# Substitutions in a nanobody designed against YbaA

The target was the uncharacterized protein YbaA from Escherichia coli O157:H7.

Target sequence: MKYVDGFVVAVPADKKDAYREMAAKAAPLFKEFGALRIVECWASDVPDGKVTDFRMAVKAEENEEVVFSWIEYPSKEVRDAANQKMMSDPRMKEFGESMPFDGKRMIYGGFESIIDE

Starting nanobody, numbered sequentially along its chain: QVQLVESGGALVQPGGSLRLSCAASGFTLSTYLMRWYRQAPGKEREWVATIDPSGDFTAYEDSVKGRFTISRDDARNTVYLQMNSLKPEDTAVYYCAKAESDYPFASFVESWGQGTQVTVSS

Modelled complex:
């Protein structure tokens, strides 16, 4: 049964390449700490909702696009351990110093897989 | 406005002990991951210790393990660094930092204090 960390983040449209470069550098570190798969998705066809939508969820500004991302782990235990290791690994400092988006508006959470086909 | 004020830095002899304090204002400490860093003259600021919001997870840079202890007192809105068995190489300005997010890769976006000087004379 896989465990998933999910993310939605608003990224300035002119920072797409910077975001991709950061994500590419981060992915091997997540894998080292136990992630099975990391997927980063840039908005392509994200409709405006009548009550809510992806852009509203992260208070995306006019010049920003939504990234929808997730990290798969073999269990919650592996995911929790990975998160603890990352909080004290100096290599992760690089991301904080050059983050191409407002981390305060990022939303995230841990999810149990209930269907995996 | 977020403010972090470090205190307790002093001149000590090798083998001595100090306790640093980081008083927080403008936010409630109890929900934030906090860190200590240090910067020796002419060197980059380096990570020393981390404590999570609950206080259950702590981590330390290898050279201070067993000598330094990070702790928090949420009732006083203060983080501490207990430093024992001090060595000349511990001489630095010590800073506390508040993480802006609890998510690991974002937790290194931080607000900083002004620092407190620790000098260990040989």
């Amino acid at each position: 049964m896989k465990y998933v960390d999910g993310f939605v983040v608003a990224v300035p449209a002119d920072k797409k390449d910077a975001y991709r470069e950061m994500a590419a550098k981060a992915a091997p570190l997540f894998k080292e700490f136990g992630a099975l798969r990391i997927v980063e998705c840039w908005a392509s066809d994200v409709p405006d909702g009548k009550v809510t939508d992806f852009r509203m969820a992260v208070k995306a500004e006019e010049n920003e696009e939504v990234v929808f991302s997730w990290i798969e782990y073999p269990s919650k235990e592996v995911r929790d351990a990975a998160n603890q290791k990352m909080m004290s690994d100096p290599r992760m400092k690089e991301f904080g110093e050059s983050m191409p988006f407002d981390g305060k508006r990022m939303i995230y959470g841990g999810f149990e897989s209930i269907i995996d086909e | 406005q977020v403010q972090l004020v470090e205190s307790g830095g002093a001149l000590v002899q090798p083998g001595g002990s100090l306790r640093l304090s980081c008083a927080a204002s403008g936010f409630t400490l109890s929900t934030y991951l906090m860190r200590w860093y240090r910067q020796a003259p002419g060197k980059e600021r380096e990570w020393v210790a981390t404590i999570d919001p609950s206080g259950d997870f702590t981590a330390y840079e290898d050279s201070v393990k067993g000598r330094f202890t990070i702790s928090r007192d949420d009732a006083r809105n203060t983080v501490y660094l207990q430093m024992n068995s001090l060595k000349p190489e511990d001489t630095a300005v010590y800073y506390c930092a508040k993480a802006e997010s609890d998510y690991p890769f974002a937790s290194f976006v931080e607000s900083w204090g002004q620092g407190t000087q620790v000098t260990v004379s040989s």

Nothing was measured in the laboratory; all structures and outcomes were computational predictions.

## Methionine in place of Val109

Methionine in place of Val109, in the binder's CDR3 loop, was predicted to make binding stronger. Valine had rested against target Gly96, whereas methionine reached target Met99, Phe101, Asp102 and Gly103, and binder Ala106 gained a contact with target Met106. The longer, flexible side chain probably covered this partly nonpolar surface better. The variant became the running best.

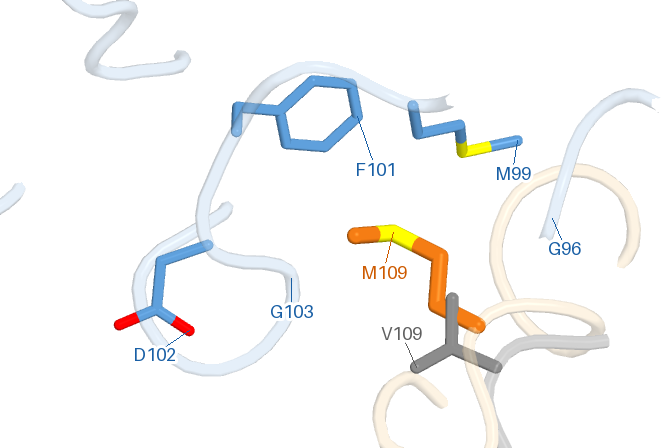
Methionine (orange) in place of binder Val109 (gray), with target Gly96, Met99, Phe101, Asp102 and Gly103 in blue. Only one of the repeated predictions is pictured each time, with dashes for its possible hydrogen bonds; only those that persist from model to model count as bonds in the text.

## Tryptophan in place of Phe108

With tryptophan in place of Phe108 in CDR3, the modelled binder bound the target much more strongly. Tryptophan kept phenylalanine's contacts with target Met87, Met92 and Lys93, added Ser88 and Asp89, and formed a hydrogen bond to the backbone of target Met86. Its larger ring system carries an NH donor that phenylalanine lacks, which plausibly explained the gain. The substitution was carried forward.

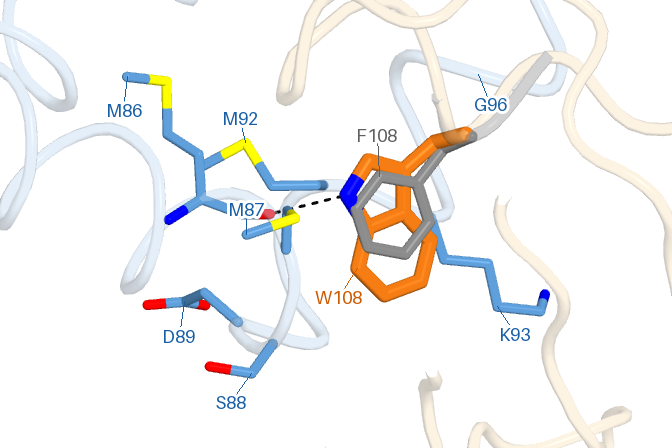
Tryptophan in place of binder Phe108, beside target Met86, Met87, Ser88, Asp89, Met92 and Lys93.

## Methionine in place of Phe57 and asparagine in place of Met109

The variant with methionine in place of Phe57 in CDR2 and asparagine in place of Met109 in CDR3 was predicted to associate far less readily than the running best. Phe57 had lain against target Gln84 and Met87, and Met109 against target Met99, Phe101 and Gly103. The new binder could not be placed reliably. Lost nonpolar packing was a possible cause, but neither substitution could be blamed individually. Both were dropped.

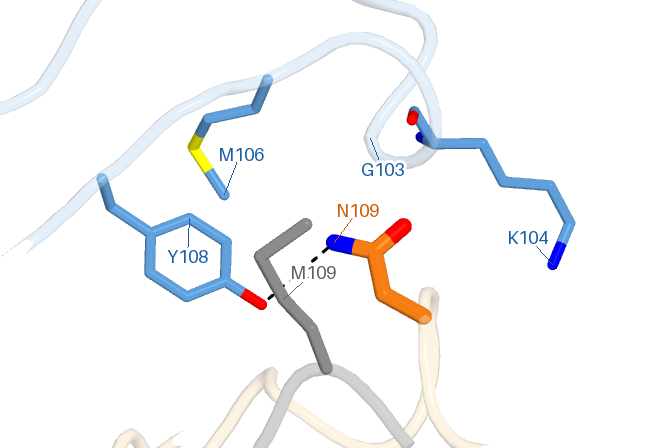
Asparagine in place of binder Met109, with the old binder overlaid on the new pose, near target Gly103, Lys104, Met106 and Tyr108.

## Proline in place of Asp102 and serine in place of Tyr103

Here proline in place of Asp102 and serine in place of Tyr103, both in CDR3, raised predicted binding. Asp102 had made a backbone hydrogen bond to target Tyr108, while proline only grazed target Gly103, Met106 and Tyr108. Serine retained tyrosine's contacts with target Phe7, Met106 and Tyr108, but not Phe30. Binder Pro104 newly met target Tyr108, and binder Ala106 met target Phe101. A stiffer, less bulky loop may have settled more closely, although the credit belonged to the pair. Both entered the running best.

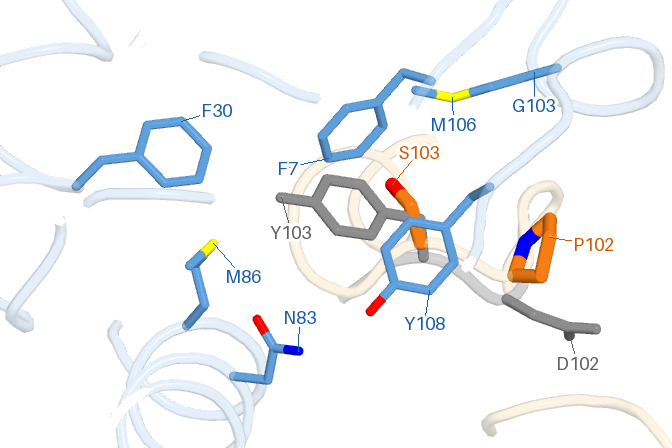
Proline and serine in place of binder Asp102 and Tyr103, near target Phe7, Phe30, Gly103, Met106 and Tyr108.

## Leucine in place of Trp108

The variant with leucine in place of Trp108 was expected to lose much of its affinity for the target. Of tryptophan's contacts, leucine kept only target Met92, and the hydrogen bond to target Met86 disappeared. The salt bridge from binder Glu100 to target Lys104 was also lost, as were framework contacts with target Pro90 and Lys93. New interactions, including a salt bridge from binder Glu44 to target Lys93, apparently could not compensate. Trp108 was retained.

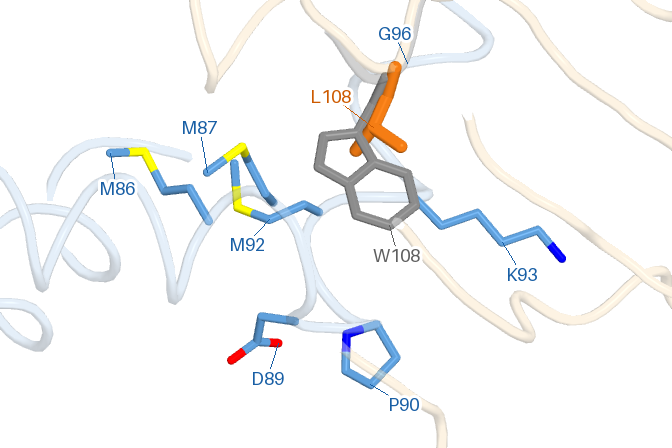
Leucine in place of binder Trp108, beside target Met86, Met87, Pro90, Met92 and Lys93.

## Tyrosine in place of Ser103

The modelled complex suggested that tyrosine in place of Ser103 greatly loosened binding relative to the running best. Serine had touched target Phe7, Met106 and Tyr108; with tyrosine, no dependable binding arrangement emerged. Tyrosine had been accommodated earlier beside binder Asp102, so the loop containing Pro102 may have lacked the freedom to fit the ring. Serine stayed.

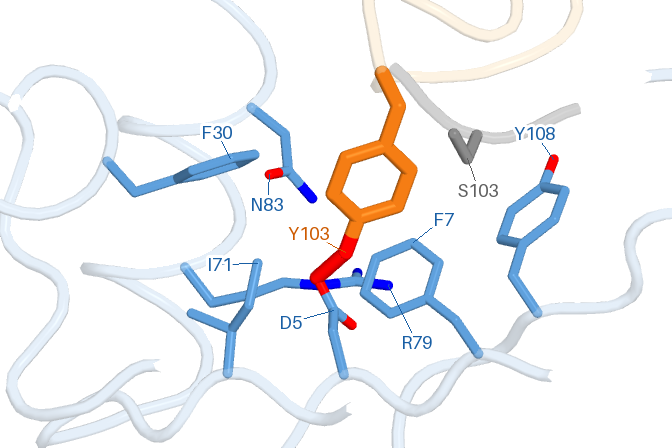
Tyrosine in place of binder Ser103, among target Phe7, Phe30, Ile71, Arg79, Asn83 and Tyr108.

## Isoleucine in place of Met109

On this prediction, isoleucine in place of Met109 made binding weaker. Isoleucine still contacted target Met99 and Phe101 but no longer reached Gly96 or Gly103. Binder Ser103 lost target Met106 and binder Pro104 lost target Met87, although binder Ser101 gained a hydrogen bond to the backbone of target Gly103. Like valine, this shorter, branched side chain seemed unable to span the patch, and it was not kept.

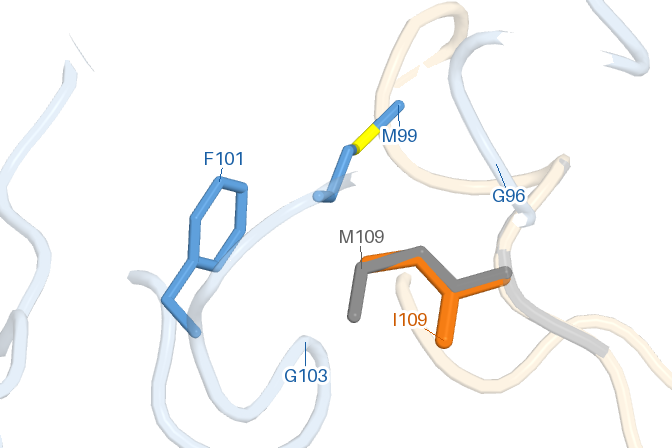
Isoleucine in place of binder Met109, with target Gly96, Met99, Phe101 and Gly103.

## Leucine in place of Ser103

With leucine in place of Ser103, the binder was computed to bind far more weakly. Serine had sat against target Phe7, Met106 and Tyr108, largely nonpolar neighbours that might ordinarily suit leucine, yet this variant's position on the target was uncertain. Together with the tyrosine result, this suggested that space was limiting once binder Pro102 was present. The running best was unchanged.

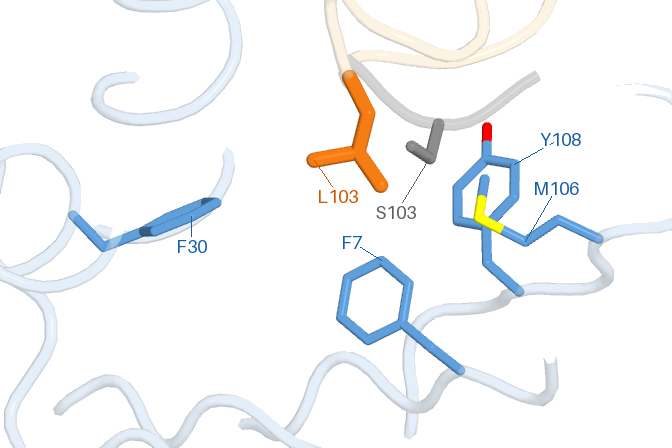
Leucine in place of binder Ser103, near target Phe7, Phe30, Met106 and Tyr108.

## Leucine in place of Phe105

The variant with leucine in place of Phe105 in CDR3 was predicted to associate less readily than the running best. Phenylalanine had occupied a hydrophobic pocket lined by target Met22, Ala26, Phe30, Met86, Met92, Phe95 and Met99. Leucine no longer reached Met22, Met86 or Met92, and probably underfilled it. The salt bridge from binder Glu100 to target Lys104 also went. Binder Arg45 gained one with target Glu97 but approached the like charge of target Lys93. Phe105 was kept.

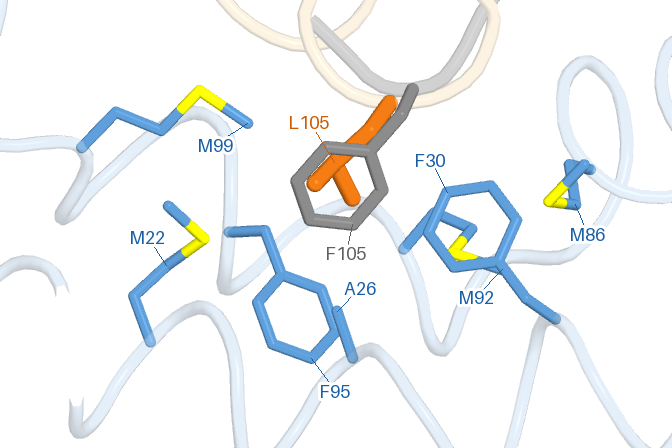
Leucine in place of binder Phe105, among target Met22, Ala26, Phe30, Met86, Met92, Phe95 and Met99.

## Glutamate in place of Trp108

Here glutamate in place of Trp108 sharply lowered predicted binding and left no trustworthy pose. Tryptophan had covered target residues including Met87, Asp89 and Met92 while hydrogen bonding to the Met86 backbone. A carboxylate offers neither a broad nonpolar face nor a hydrogen bond donor, and burying its charge there was probably costly. The substitution was discarded.

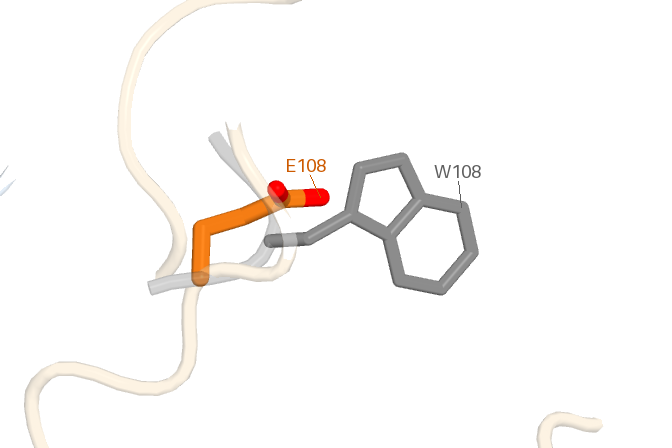
Glutamate in place of binder Trp108, with the old binder overlaid on the new pose and no target residue close enough to draw.

## Isoleucine in place of Ser101

A large loss of affinity was predicted for the variant with isoleucine in place of Ser101 in CDR3. Serine had lain against target Gly103, where the absence of a side chain permits a close approach. The bulkier isoleucine may have obstructed that approach or distorted the loop, but the modelled complex was too uncertain to tell. Serine was retained.

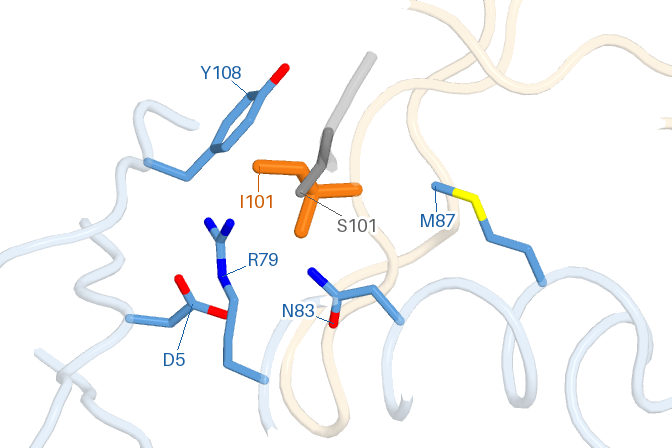
Isoleucine in place of binder Ser101, with the old binder overlaid on the new pose, near target Asp5, Arg79, Asn83, Met87 and Tyr108.

## Glycine in place of Ser54

The modelled complex suggested that glycine in place of Ser54 in CDR2 left binding about the same as in the running best. Neither residue made a consistent contact with the target, which probably explained the tolerance. Elsewhere, binder Ser103 lost target Met106, binder Met109 lost target Gly96, and binder Glu44 approached the like charge of target Glu94, without an evident net effect. The substitution was not adopted.

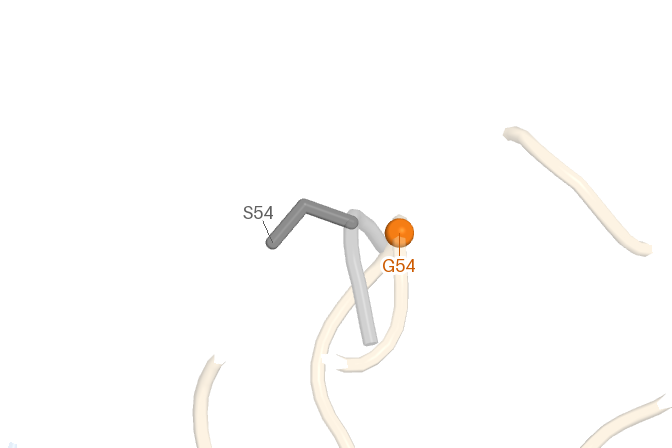
Glycine in place of binder Ser54, with no target residue close enough to draw.

## Valine in place of Phe105 and aspartate in place of Trp108

On this prediction, valine in place of Phe105 together with aspartate in place of Trp108 made binding far weaker. Phe105 had filled the pocket around target Phe30 and Phe95, and Trp108 had covered the adjoining surface around target Met87 and Met92. Without these rings, no convincing complex was obtained. Loss of aromatic packing was a likely cause, though each substitution's share was unresolved. Neither was carried forward.

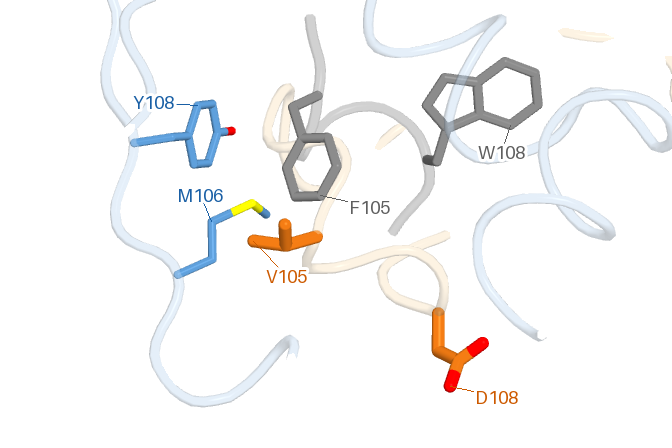
Valine and aspartate in place of binder Phe105 and Trp108, with the old binder overlaid on the new pose, near target Met106 and Tyr108.

## Phenylalanine in place of Trp108

With phenylalanine back in place of Trp108, the modelled binder bound much more weakly. The smaller ring still met target Met87, Met92 and Lys93, but gave up Ser88, Asp89 and the hydrogen bond to the Met86 backbone. Binder Trp47, Glu100 and Pro104 also lost interactions with target Pro90, Lys104 and Met87, respectively. An aromatic ring alone therefore appeared unable to match tryptophan, which stayed.

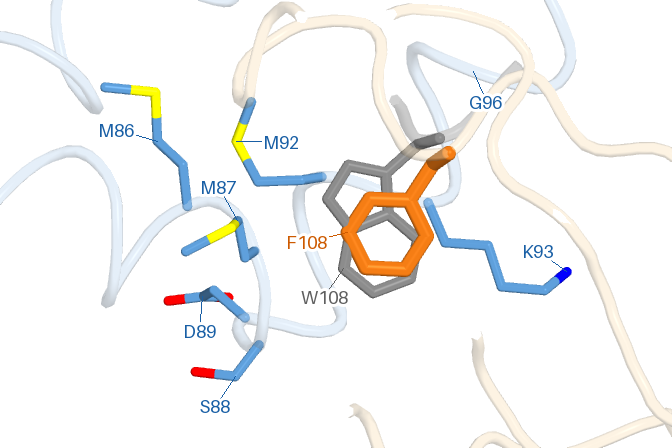
Phenylalanine in place of binder Trp108, beside target Met86, Met87, Ser88, Asp89, Met92 and Lys93.

## Histidine in place of Pro104

The variant with histidine in place of Pro104 in CDR3 was computed to associate far less readily than the running best. Proline had nestled against target Asn83, Met86, Met87 and Tyr108, whereas histidine's contacts could not be assigned with confidence. The larger, more polar residue may have fitted poorly, or released a backbone constraint that positioned binder Phe105. Proline was kept.

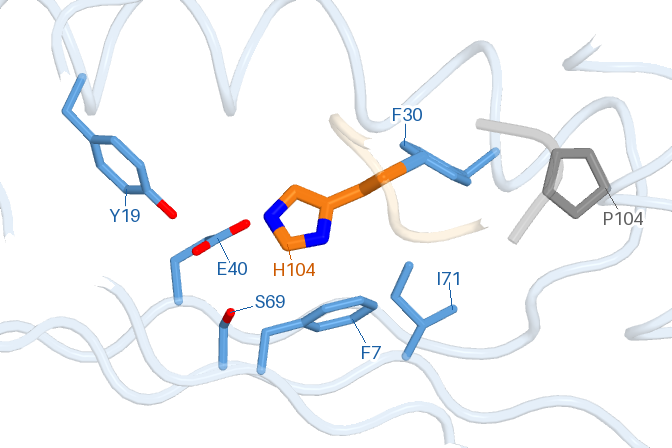
Histidine in place of binder Pro104, with the old binder overlaid on the new pose, near target Phe7, Tyr19, Phe30 and Ile71.

## Leucine in place of Met109

Here leucine in place of Met109 lowered predicted binding. Methionine had spanned target Gly96, Met99, Phe101 and Gly103, while leucine touched only Gly103. Binder Glu100 lost its salt bridge to target Lys104, and binder Ser101 and Ser103 lost target Gly103 and Met106, respectively. Since leucine is also hydrophobic and similar in volume, methionine's unbranched reach was probably what mattered. Leucine was not adopted.

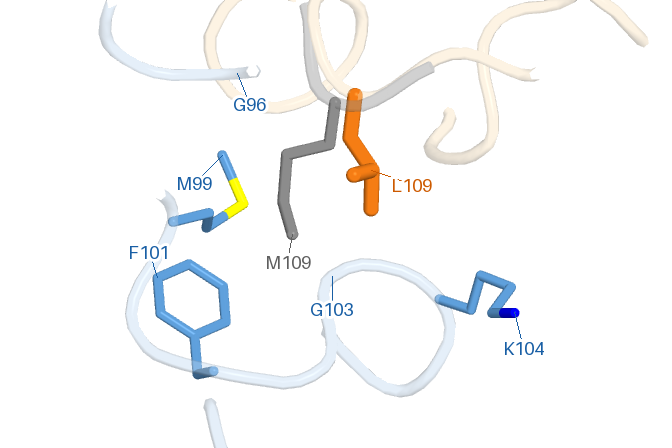
Leucine in place of binder Met109, with target Gly96, Met99, Phe101, Gly103 and Lys104.

## The final design and what the predictions favored

The best design overall carried Pro102, Ser103, Trp108 and Met109, and was predicted to bind far more strongly than the starting nanobody, with a confidently modelled interface.

Final sequence: QVQLVESGGALVQPGGSLRLSCAASGFTLSTYLMRWYRQAPGKEREWVATIDPSGDFTAYEDSVKGRFTISRDDARNTVYLQMNSLKPEDTAVYYCAKAESPSPFASWMESWGQGTQVTVSS

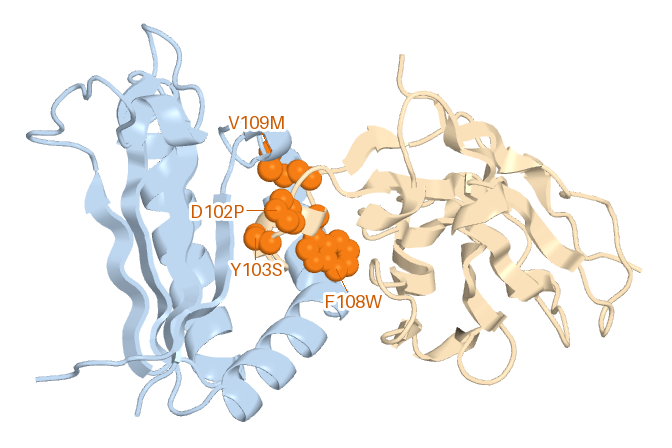
The whole final complex, with the target pale blue, the binder pale orange and the side chains that differ from the start as orange spheres.

The predictions favored a binder whose CDR3 fitted closely against the target's methionine-rich, aromatic surface. They preferred phenylalanine at binder position 105 to fill the hydrophobic pocket, tryptophan at 108 to combine broad packing with a hydrogen bond to the target Met86 backbone, and flexible methionine at 109 to reach across target Met99 and Phe101. The preceding stretch of the binder did best with compact residues: Ser101, Pro104, and the pair Pro102 and Ser103.

Around this core, binder Leu33, Arg35, Thr50 and Phe57 gathered at target Met87, framework Tyr37 and Trp47 added packing, and binder Glu100 paired with target Lys104, although none was varied alone. The predictions argued against smaller or acidic residues at binder position 108, a smaller aliphatic residue at 105, branched side chains at 109, and added bulk at 101, at 104, or at 103 beside Pro102.